Biochemist: A tryptophan sits on a strand of the target, a SAV_915 family protein from Streptomycetaceae. What does a nanobody need to fit around it?

The target is MAYGRPGGTRSVTELPCDTDILCVPAHPVREGDRWGVNLELRVVSGRGKVGIAFTSPDALVSTLGEHQPWIALPAIGFSRLAQLHGARSICIDPVMDAGTPRWTAANVHAVTAMVNR

The starting nanobody is QVQLVESGGGLVQAGGSLRLSCAVSGRTLSTDIFGWFRQAPGKEREFVATIFWSGSITLYADSVKGRFTISRDTAKNMVFLQMNSLKIEDTALYYCAVFRLDLVTLRLNLNEPDYWGQGTQVTVSS

Modelled complex:
């Protein structure tokens, strides 16, 4: 499994404190006259849904590219929200396979257009 | 408590440009989302722009798309609105605003920001 492995990131040697701020892959959504945020959980074969987060914007961009939208969350908040939305585990600063789907400029444009309708 | 102080308003000719600034202070949360609203005399306050935390996703009212750009300097706790190709109908009192995301539902109401500034006047003349 590419992400969640301890040897894949510099931050795996120290777990984040509950109050540490993580960069969490997420994107905006529109629901009627309200809008909100959906966390981007990853389905991993044999592990179910996994929440991923990064200890810095640079780590996120290096792993998921410059087009990845994200939200800043305290580590405890991320953990609780991921579990609430069905994650069975979390991984901080994962290493991701090249075949992992990534946001593109076109995806960002499409989401922006949908939320602005 | 969050304090928002807008600046950069003024008088400008149609077709001109202005850059509004919003100094943010007080107890902010990392999940706070920032935006701009405006209110012309005798009209209801209307949404102008919102910027997400990463800055990669921004929302604009149809009336300002392509002319206005929202941006944020998180290190300086500043939010900006670059206004280009200004029109007479852009004349209004411009407010910086904060939406505080509900961390249980991850939802908020676009029409009800949690904090407002006092506003800065923009007047566009022909």
């Amino acid at each position: 499994m590419a992400y969640g492995r301890p040897g894949g990131t510099r931050s795996v040697t120290e777990l984040p404190c509950d109050t540490d701020i993580l960069c969490v892959p997420a994107h905006p959504v529109r629901e009627g006259d309200r809008w909100g945020v959906n966390l981007e959980l990853r389905v991993v074969s044999g592990r179910g849904k996994v929440g991923i987060a990064f200890t810095s914007p640079d780590a996120l961009v290096s792993t998921l590219g410059e087009h990845q939208p994200w939200i800043a969350l305290p580590a405890i908040g991320f953990s609780r929200l991921a579990q609430l939305h069905g994650a069975r585990s979390i991984c901080i600063d994962p290493v991701m396979d090249a075949g992992t789907p990534r946001w593109t400029a076109a995806n960002v444009h499409a989401v922006t257009a949908m939320v602005n309708r | 408590q969050v304090q928002l102080v807008e600046s950069g308003g003024g008088l400008v000719q149609a077709g001109g440009s202005l850059r509004l600034s919003c100094a943010v202070s007080g107890r902010t949360l990392s999940t706070d989302i920032f935006g701009w609203f405006r209110q012309a005399p005798g009209k209801e306050r209307e949404f102008v722009a919102t910027i997400f935390w990463s800055g990669s996703i921004t929302l604009y009212a149809d009336s300002v798309k392509g002319r206005f750009t929202i941006s944020r300097d998180t290190a300086k706790n500043m939010v900006f609105l670059q206004m280009n190709s200004l029109k007479i109908e852009d004349t209004a009192l411009y407010y910086c605003a904060v939406f505080r995301l509900d961390l249980v539902t991850l939802r908020l109401n676009l029409n009800e920001p949690d904090y407002w500034g006092q506003g800065t006047q923009v007047t566009v003349s022909s």

Structural biologist: That is target W35, with both chains numbered sequentially, without antibody conventions. Every structure and binding outcome here is a computer prediction, not a measurement.

Biochemist: Take L108I, in the binder's CDR3. The leucine lies against target W35, and their backbones share a hydrogen bond.

Structural biologist: Predicted affinity is about the same. Isoleucine keeps both interactions, so the position seems to tolerate different branching. Leucine stays.

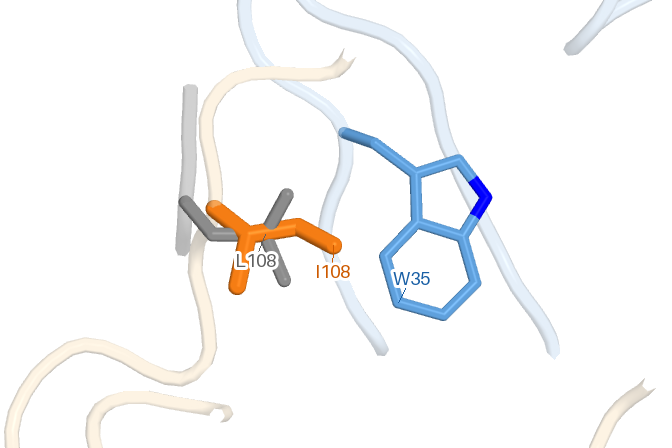
L108I beside target W35, with the old side chain gray, the new one orange and target residues blue. In every panel, a dashed line is a polar contact in that particular model; the text counts only contacts that most of the models share.

Biochemist: And L106I? Binder L106 pairs its backbone with target V37 and touches V37, L39 and L81.

Structural biologist: Computed binding goes down, and no reliable pose emerges. Branching next to the backbone may fit this hydrophobic patch poorly.

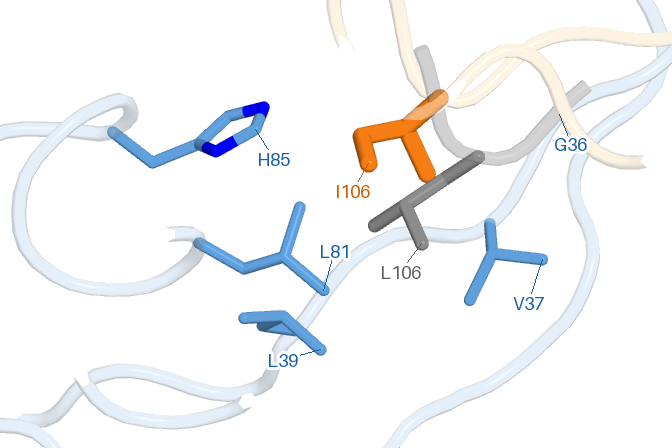
L106I with target V37, L39 and L81.

Biochemist: What about S30D in CDR1, where serine rests on target I21?

Structural biologist: There is no real change in predicted affinity. Aspartate still touches I21, apparently gaining nothing from its charge, so serine remains.

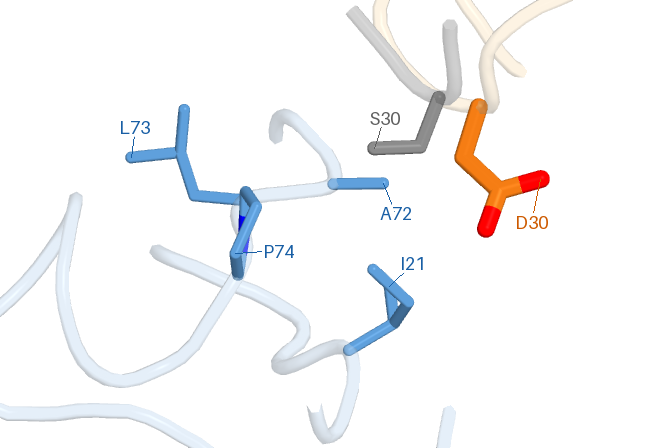
S30D near target I21, A72, L73 and P74.

Biochemist: L106D replaces the leucine facing target V37, L39 and L81 with an acid.

Structural biologist: Predicted affinity is lower, with the pose uncertain. A carboxylate is costly to bury among hydrocarbons. Alongside the isoleucine result, this suggests that both leucine's shape and its hydrophobicity matter.

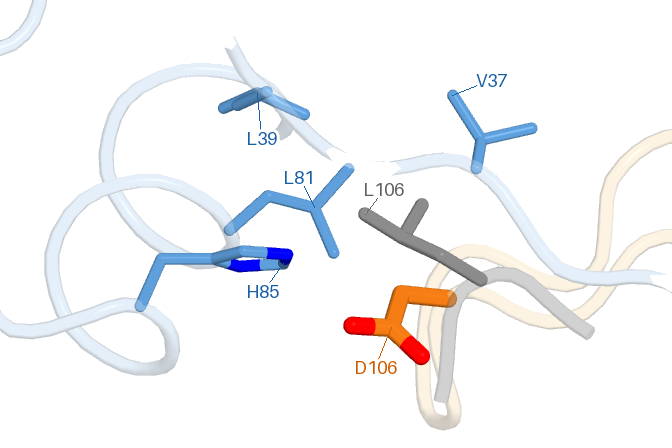
L106D with target V37, L39, L81 and H85.

Biochemist: How does L59A/T105R fare? Binder L59 touches target W35, V115 and N116, while T105 has no lasting partner.

Structural biologist: Computed binding drops, and the complex cannot be placed with confidence. Alanine may leave a gap beside W35, but the arginine could also be responsible.

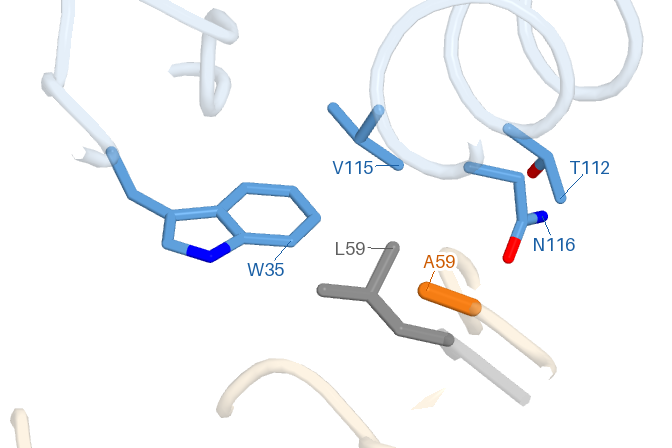
L59A with target W35, V115 and N116.

Biochemist: Consider F52W/L101A. Binder F52 sits against target P28 and W35, and binder L101 against target V37.

Structural biologist: This mutant has lower predicted affinity and no dependable pose. Tryptophan might crowd the interface, or alanine might give up useful packing; the two cannot be separated.

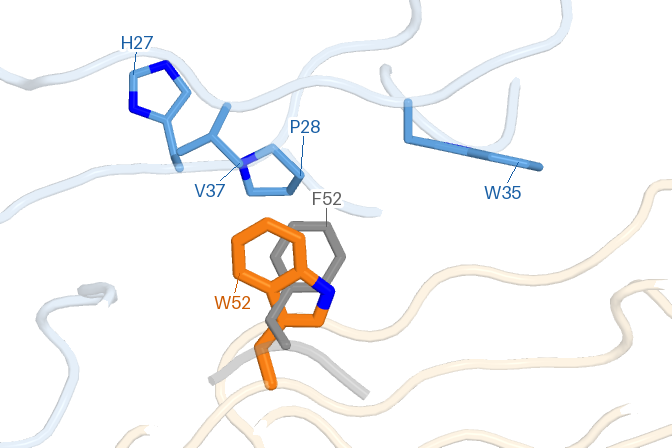
F52W among target H27, P28, W35 and V37.

Biochemist: L110Y changes another leucine that leans on target W35.

Structural biologist: Computed binding holds roughly level. Tyrosine keeps W35, reaches target D33 and hydrogen-bonds to target R30, while binder K65 leaves target N116. The extra contacts bring no clear benefit, so the starting nanobody is still the best design so far.

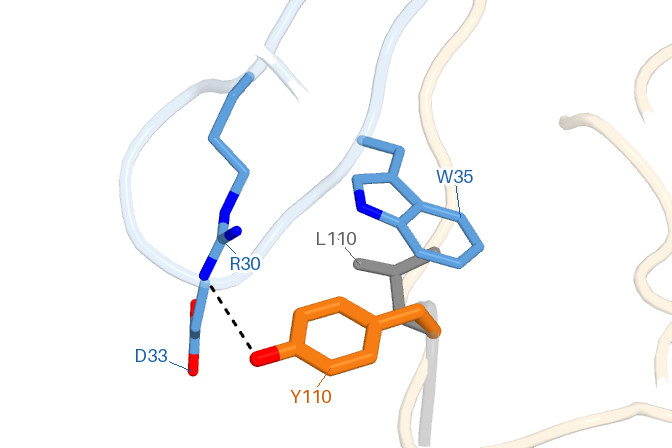
L110Y with target R30, D33 and W35.

Biochemist: What does L108W do to the position that packs against target W35 and bonds to its backbone?

Structural biologist: Predicted affinity is higher. Tryptophan preserves both interactions and extends to target G36. Glycine has no side chain, so a broad ring can plausibly cover the strand there. This becomes the best design so far.

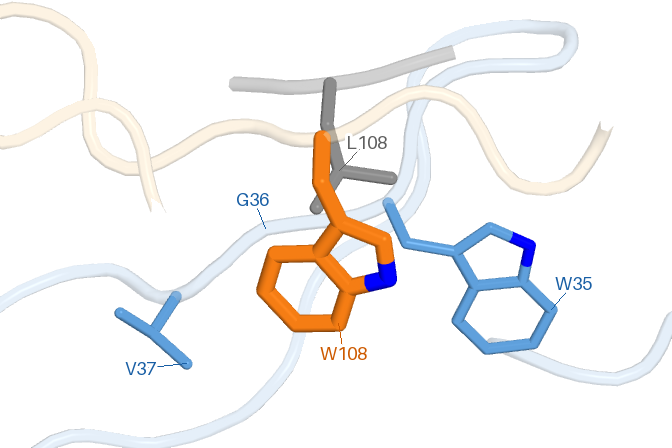
L108W along target W35, G36 and V37.

Biochemist: On that background, try S54D in CDR2. The serine touches target W70.

Structural biologist: Computed binding falls sharply, leaving no trustworthy pose. A larger, charged group may be hard to accommodate so close to the ring and backbone of W70.

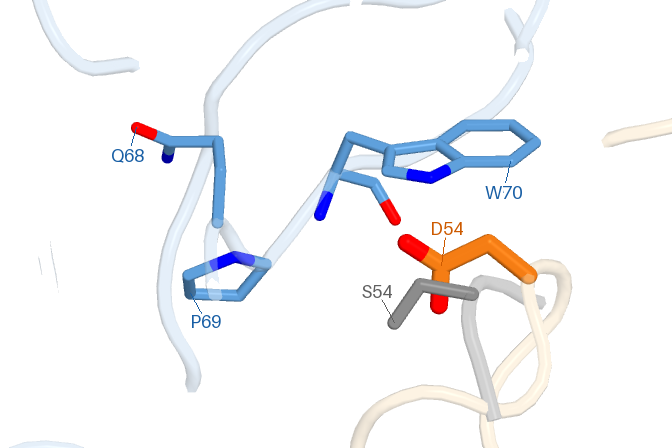
S54D laid onto the earlier design's pose, near target Q68, P69 and W70.

Biochemist: And F52Q? In the best design so far, the phenylalanine contacts target P28 and V37.

Structural biologist: Up goes computed binding. Glutamine lies against target I71, and new backbone hydrogen bonds join binder S54 to target A72 and binder S56 to target W70. A slimmer, flexible side chain probably lets CDR2 settle along that strand. L108W/F52Q is carried forward.

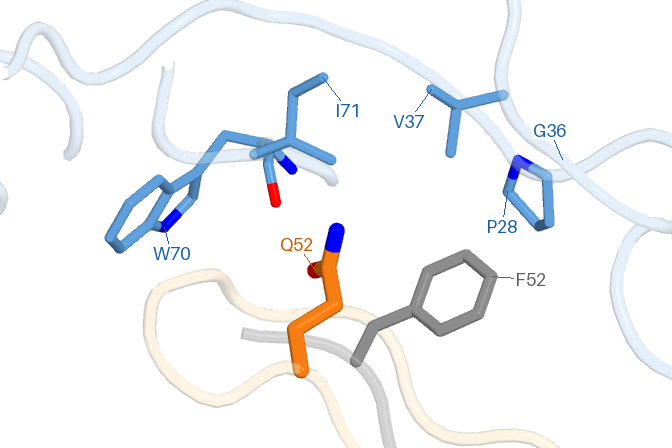
F52Q with target P28, V37, W70 and I71.

Biochemist: What happens with R107Q? The binder's arginine forms a salt bridge with target E31, touches R34, and hydrogen-bonds to N38 and the V37 backbone.

Structural biologist: Predicted affinity is lower. Glutamine hydrogen-bonds to E31 and still touches R34, but loses the salt bridge and the bonds to V37 and N38. Neighboring binder L106 also loses its backbone bond to V37. Arginine's reach and multiple donors seem to secure this stretch.

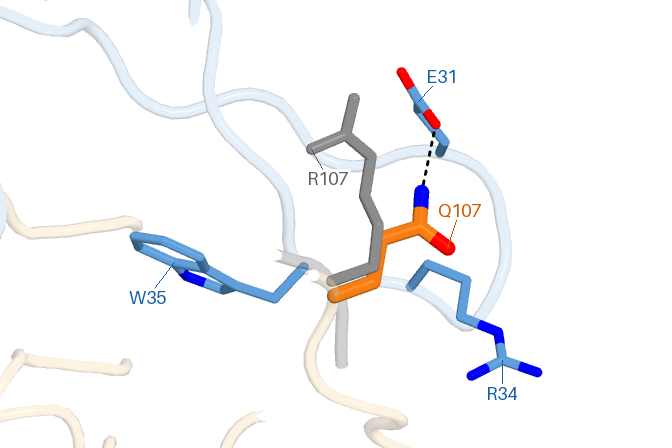
R107Q near target E31, R34 and W35, with the old binder laid onto the new pose.

Biochemist: R107V puts valine in place of that arginine, with its links to target E31, V37 and N38.

Structural biologist: Computed binding goes down steeply. Valine finds no stable partner, the pose shifts, and binder S54 loses its backbone bond to target A72. Short and nonpolar, valine cannot supply even glutamine's hydrogen bonding, which may explain the larger loss.

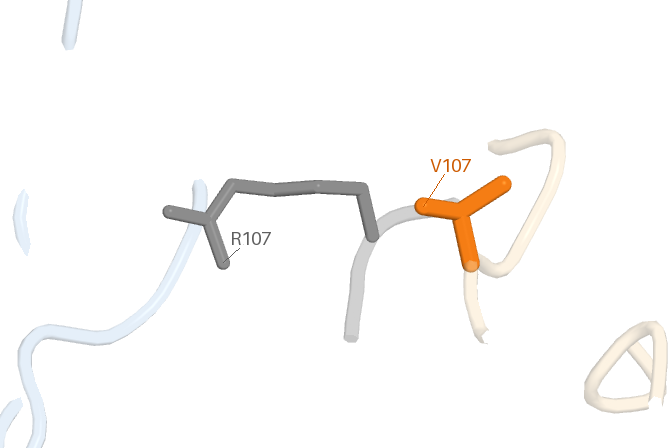
R107V, with the old binder laid onto the new pose and no target residue close enough to draw.

Biochemist: What of L103Y? This CDR3 leucine only grazes target L73 and L81.

Structural biologist: Predicted affinity is much lower. Tyrosine settles on L81 and binder W108 reaches target I71, while binder Q52 loses I71 and binder F47 loses target W35. The ring seems to rearrange the interface, though the contacts don't explain so large a fall.

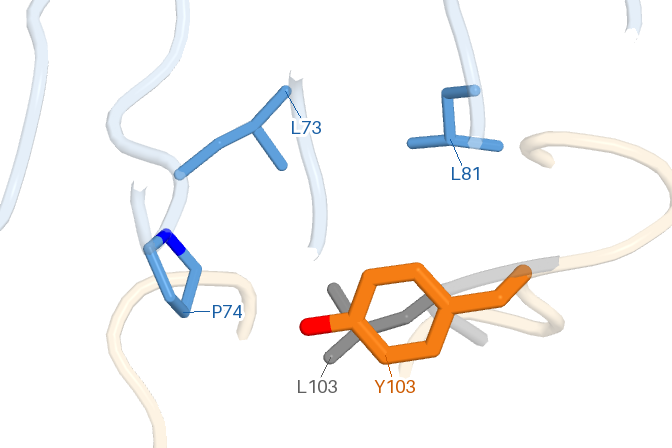
L103Y with target L73, P74 and L81.

Biochemist: Take L103Y/W108L. Binder L103 again just brushes target L73 and L81, and binder W108 covers target W35 and G36.

Structural biologist: Predicted affinity is higher than for L108W/F52Q, making this the best design so far. Tyrosine now rests on target L73 and P74, leucine keeps the backbone bond to W35, and binder T50 gains a hydrogen bond to W35.

The same tyrosine is costly alongside W108, so the two positions appear coupled. Perhaps CDR3 can seat either large ring, but not both. No mutant tests W108L alone on this background, so the gain belongs to the pair.

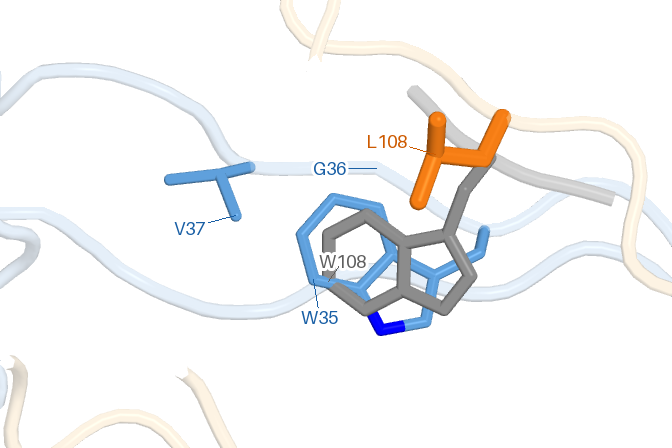
W108L beside target W35, G36 and V37.

Biochemist: From there, how about Q52S/L59F? Binder Q52 now touches target I71 and A72 and hydrogen-bonds to the A72 backbone. Binder L59 meets target P28, R30 and W35.

Structural biologist: Computed binding drops a long way, and no pose is convincing. Serine may be too short to replace glutamine's bond, or phenylalanine too bulky beside W35. Either or both could be responsible.

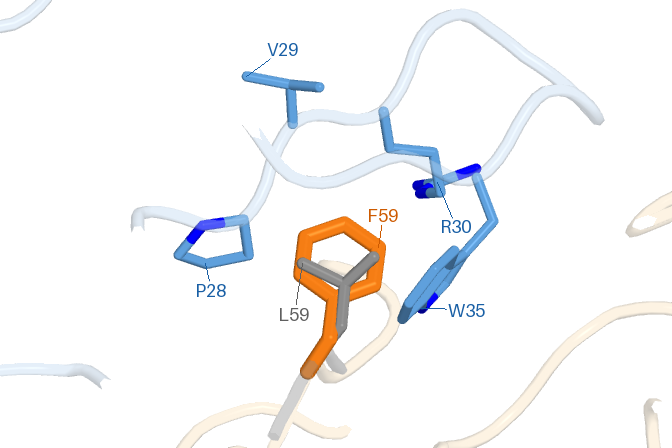
L59F laid onto the earlier design's pose, with target P28, V29, R30 and W35.

Biochemist: And L110F/N111M? Binder L110 touches target R30, D33 and W35 and pairs its backbone with D33. Binder N111 also hydrogen-bonds to D33.

Structural biologist: That mutant's predicted affinity is far lower. Phenylalanine keeps R30 and W35, but methionine makes no persistent contact, and both bonds to D33 disappear. Releasing that target loop is a plausible cause. Tyrosine is tolerated at 110 in the starting nanobody, which casts some suspicion on methionine, but neither replacement is isolated.

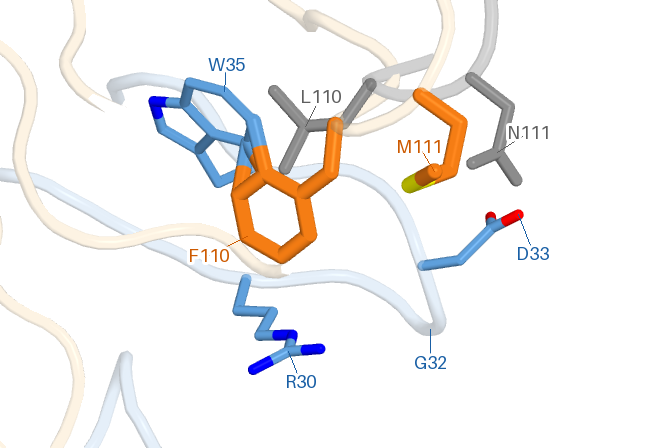
L110F/N111M with target R30, G32, D33 and W35.

Biochemist: Which design comes out best overall?

Structural biologist: F52Q/L103Y, with leucine restored at 108. Its predicted affinity is far higher than the starting nanobody's, and its interface is modelled with confidence.

Its sequence is QVQLVESGGGLVQAGGSLRLSCAVSGRTLSTDIFGWFRQAPGKEREFVATIQWSGSITLYADSVKGRFTISRDTAKNMVFLQMNSLKIEDTALYYCAVFRLDYVTLRLNLNEPDYWGQGTQVTVSS

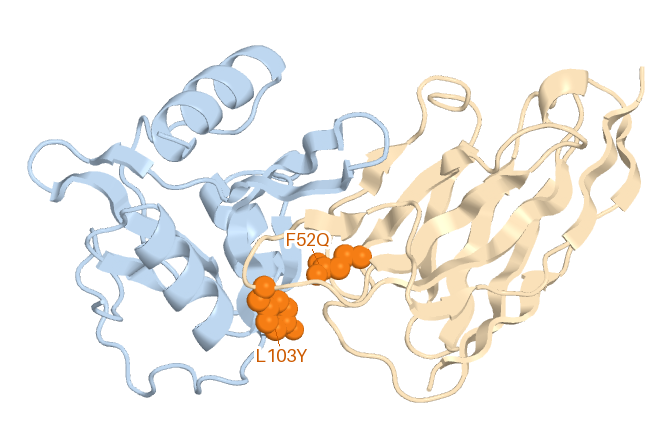
The whole final complex, with the target pale blue, the binder pale orange and the side chains that differ from the start as orange spheres.

Biochemist: So what does this target want from a binder?

Structural biologist: The predictions favor hydrophobic packing around target W35, supplied by binder I33, L59, L101, L108 and L110, together with backbone pairing along two target strands. In CDR3, L106 and L108 pair with target V37 and W35. In CDR2, S56 and I57 pair with target W70.

For side chains, they favor leucine at binder 106, against target L39 and L81, and arginine at 107, bonding to target V37 and N38. Glutamine suits 52, where it can reach the target A72 backbone, and a small neutral serine suits 54. Tyrosine at 103 covers target L73 and P74 when 108 is leucine. Binder L110 and N111 appear worth keeping for their bonds to target D33.

They disfavor aspartate at binder 54 or 106, isoleucine at 106, shorter uncharged residues at 107, and tyrosine at 103 combined with tryptophan at 108.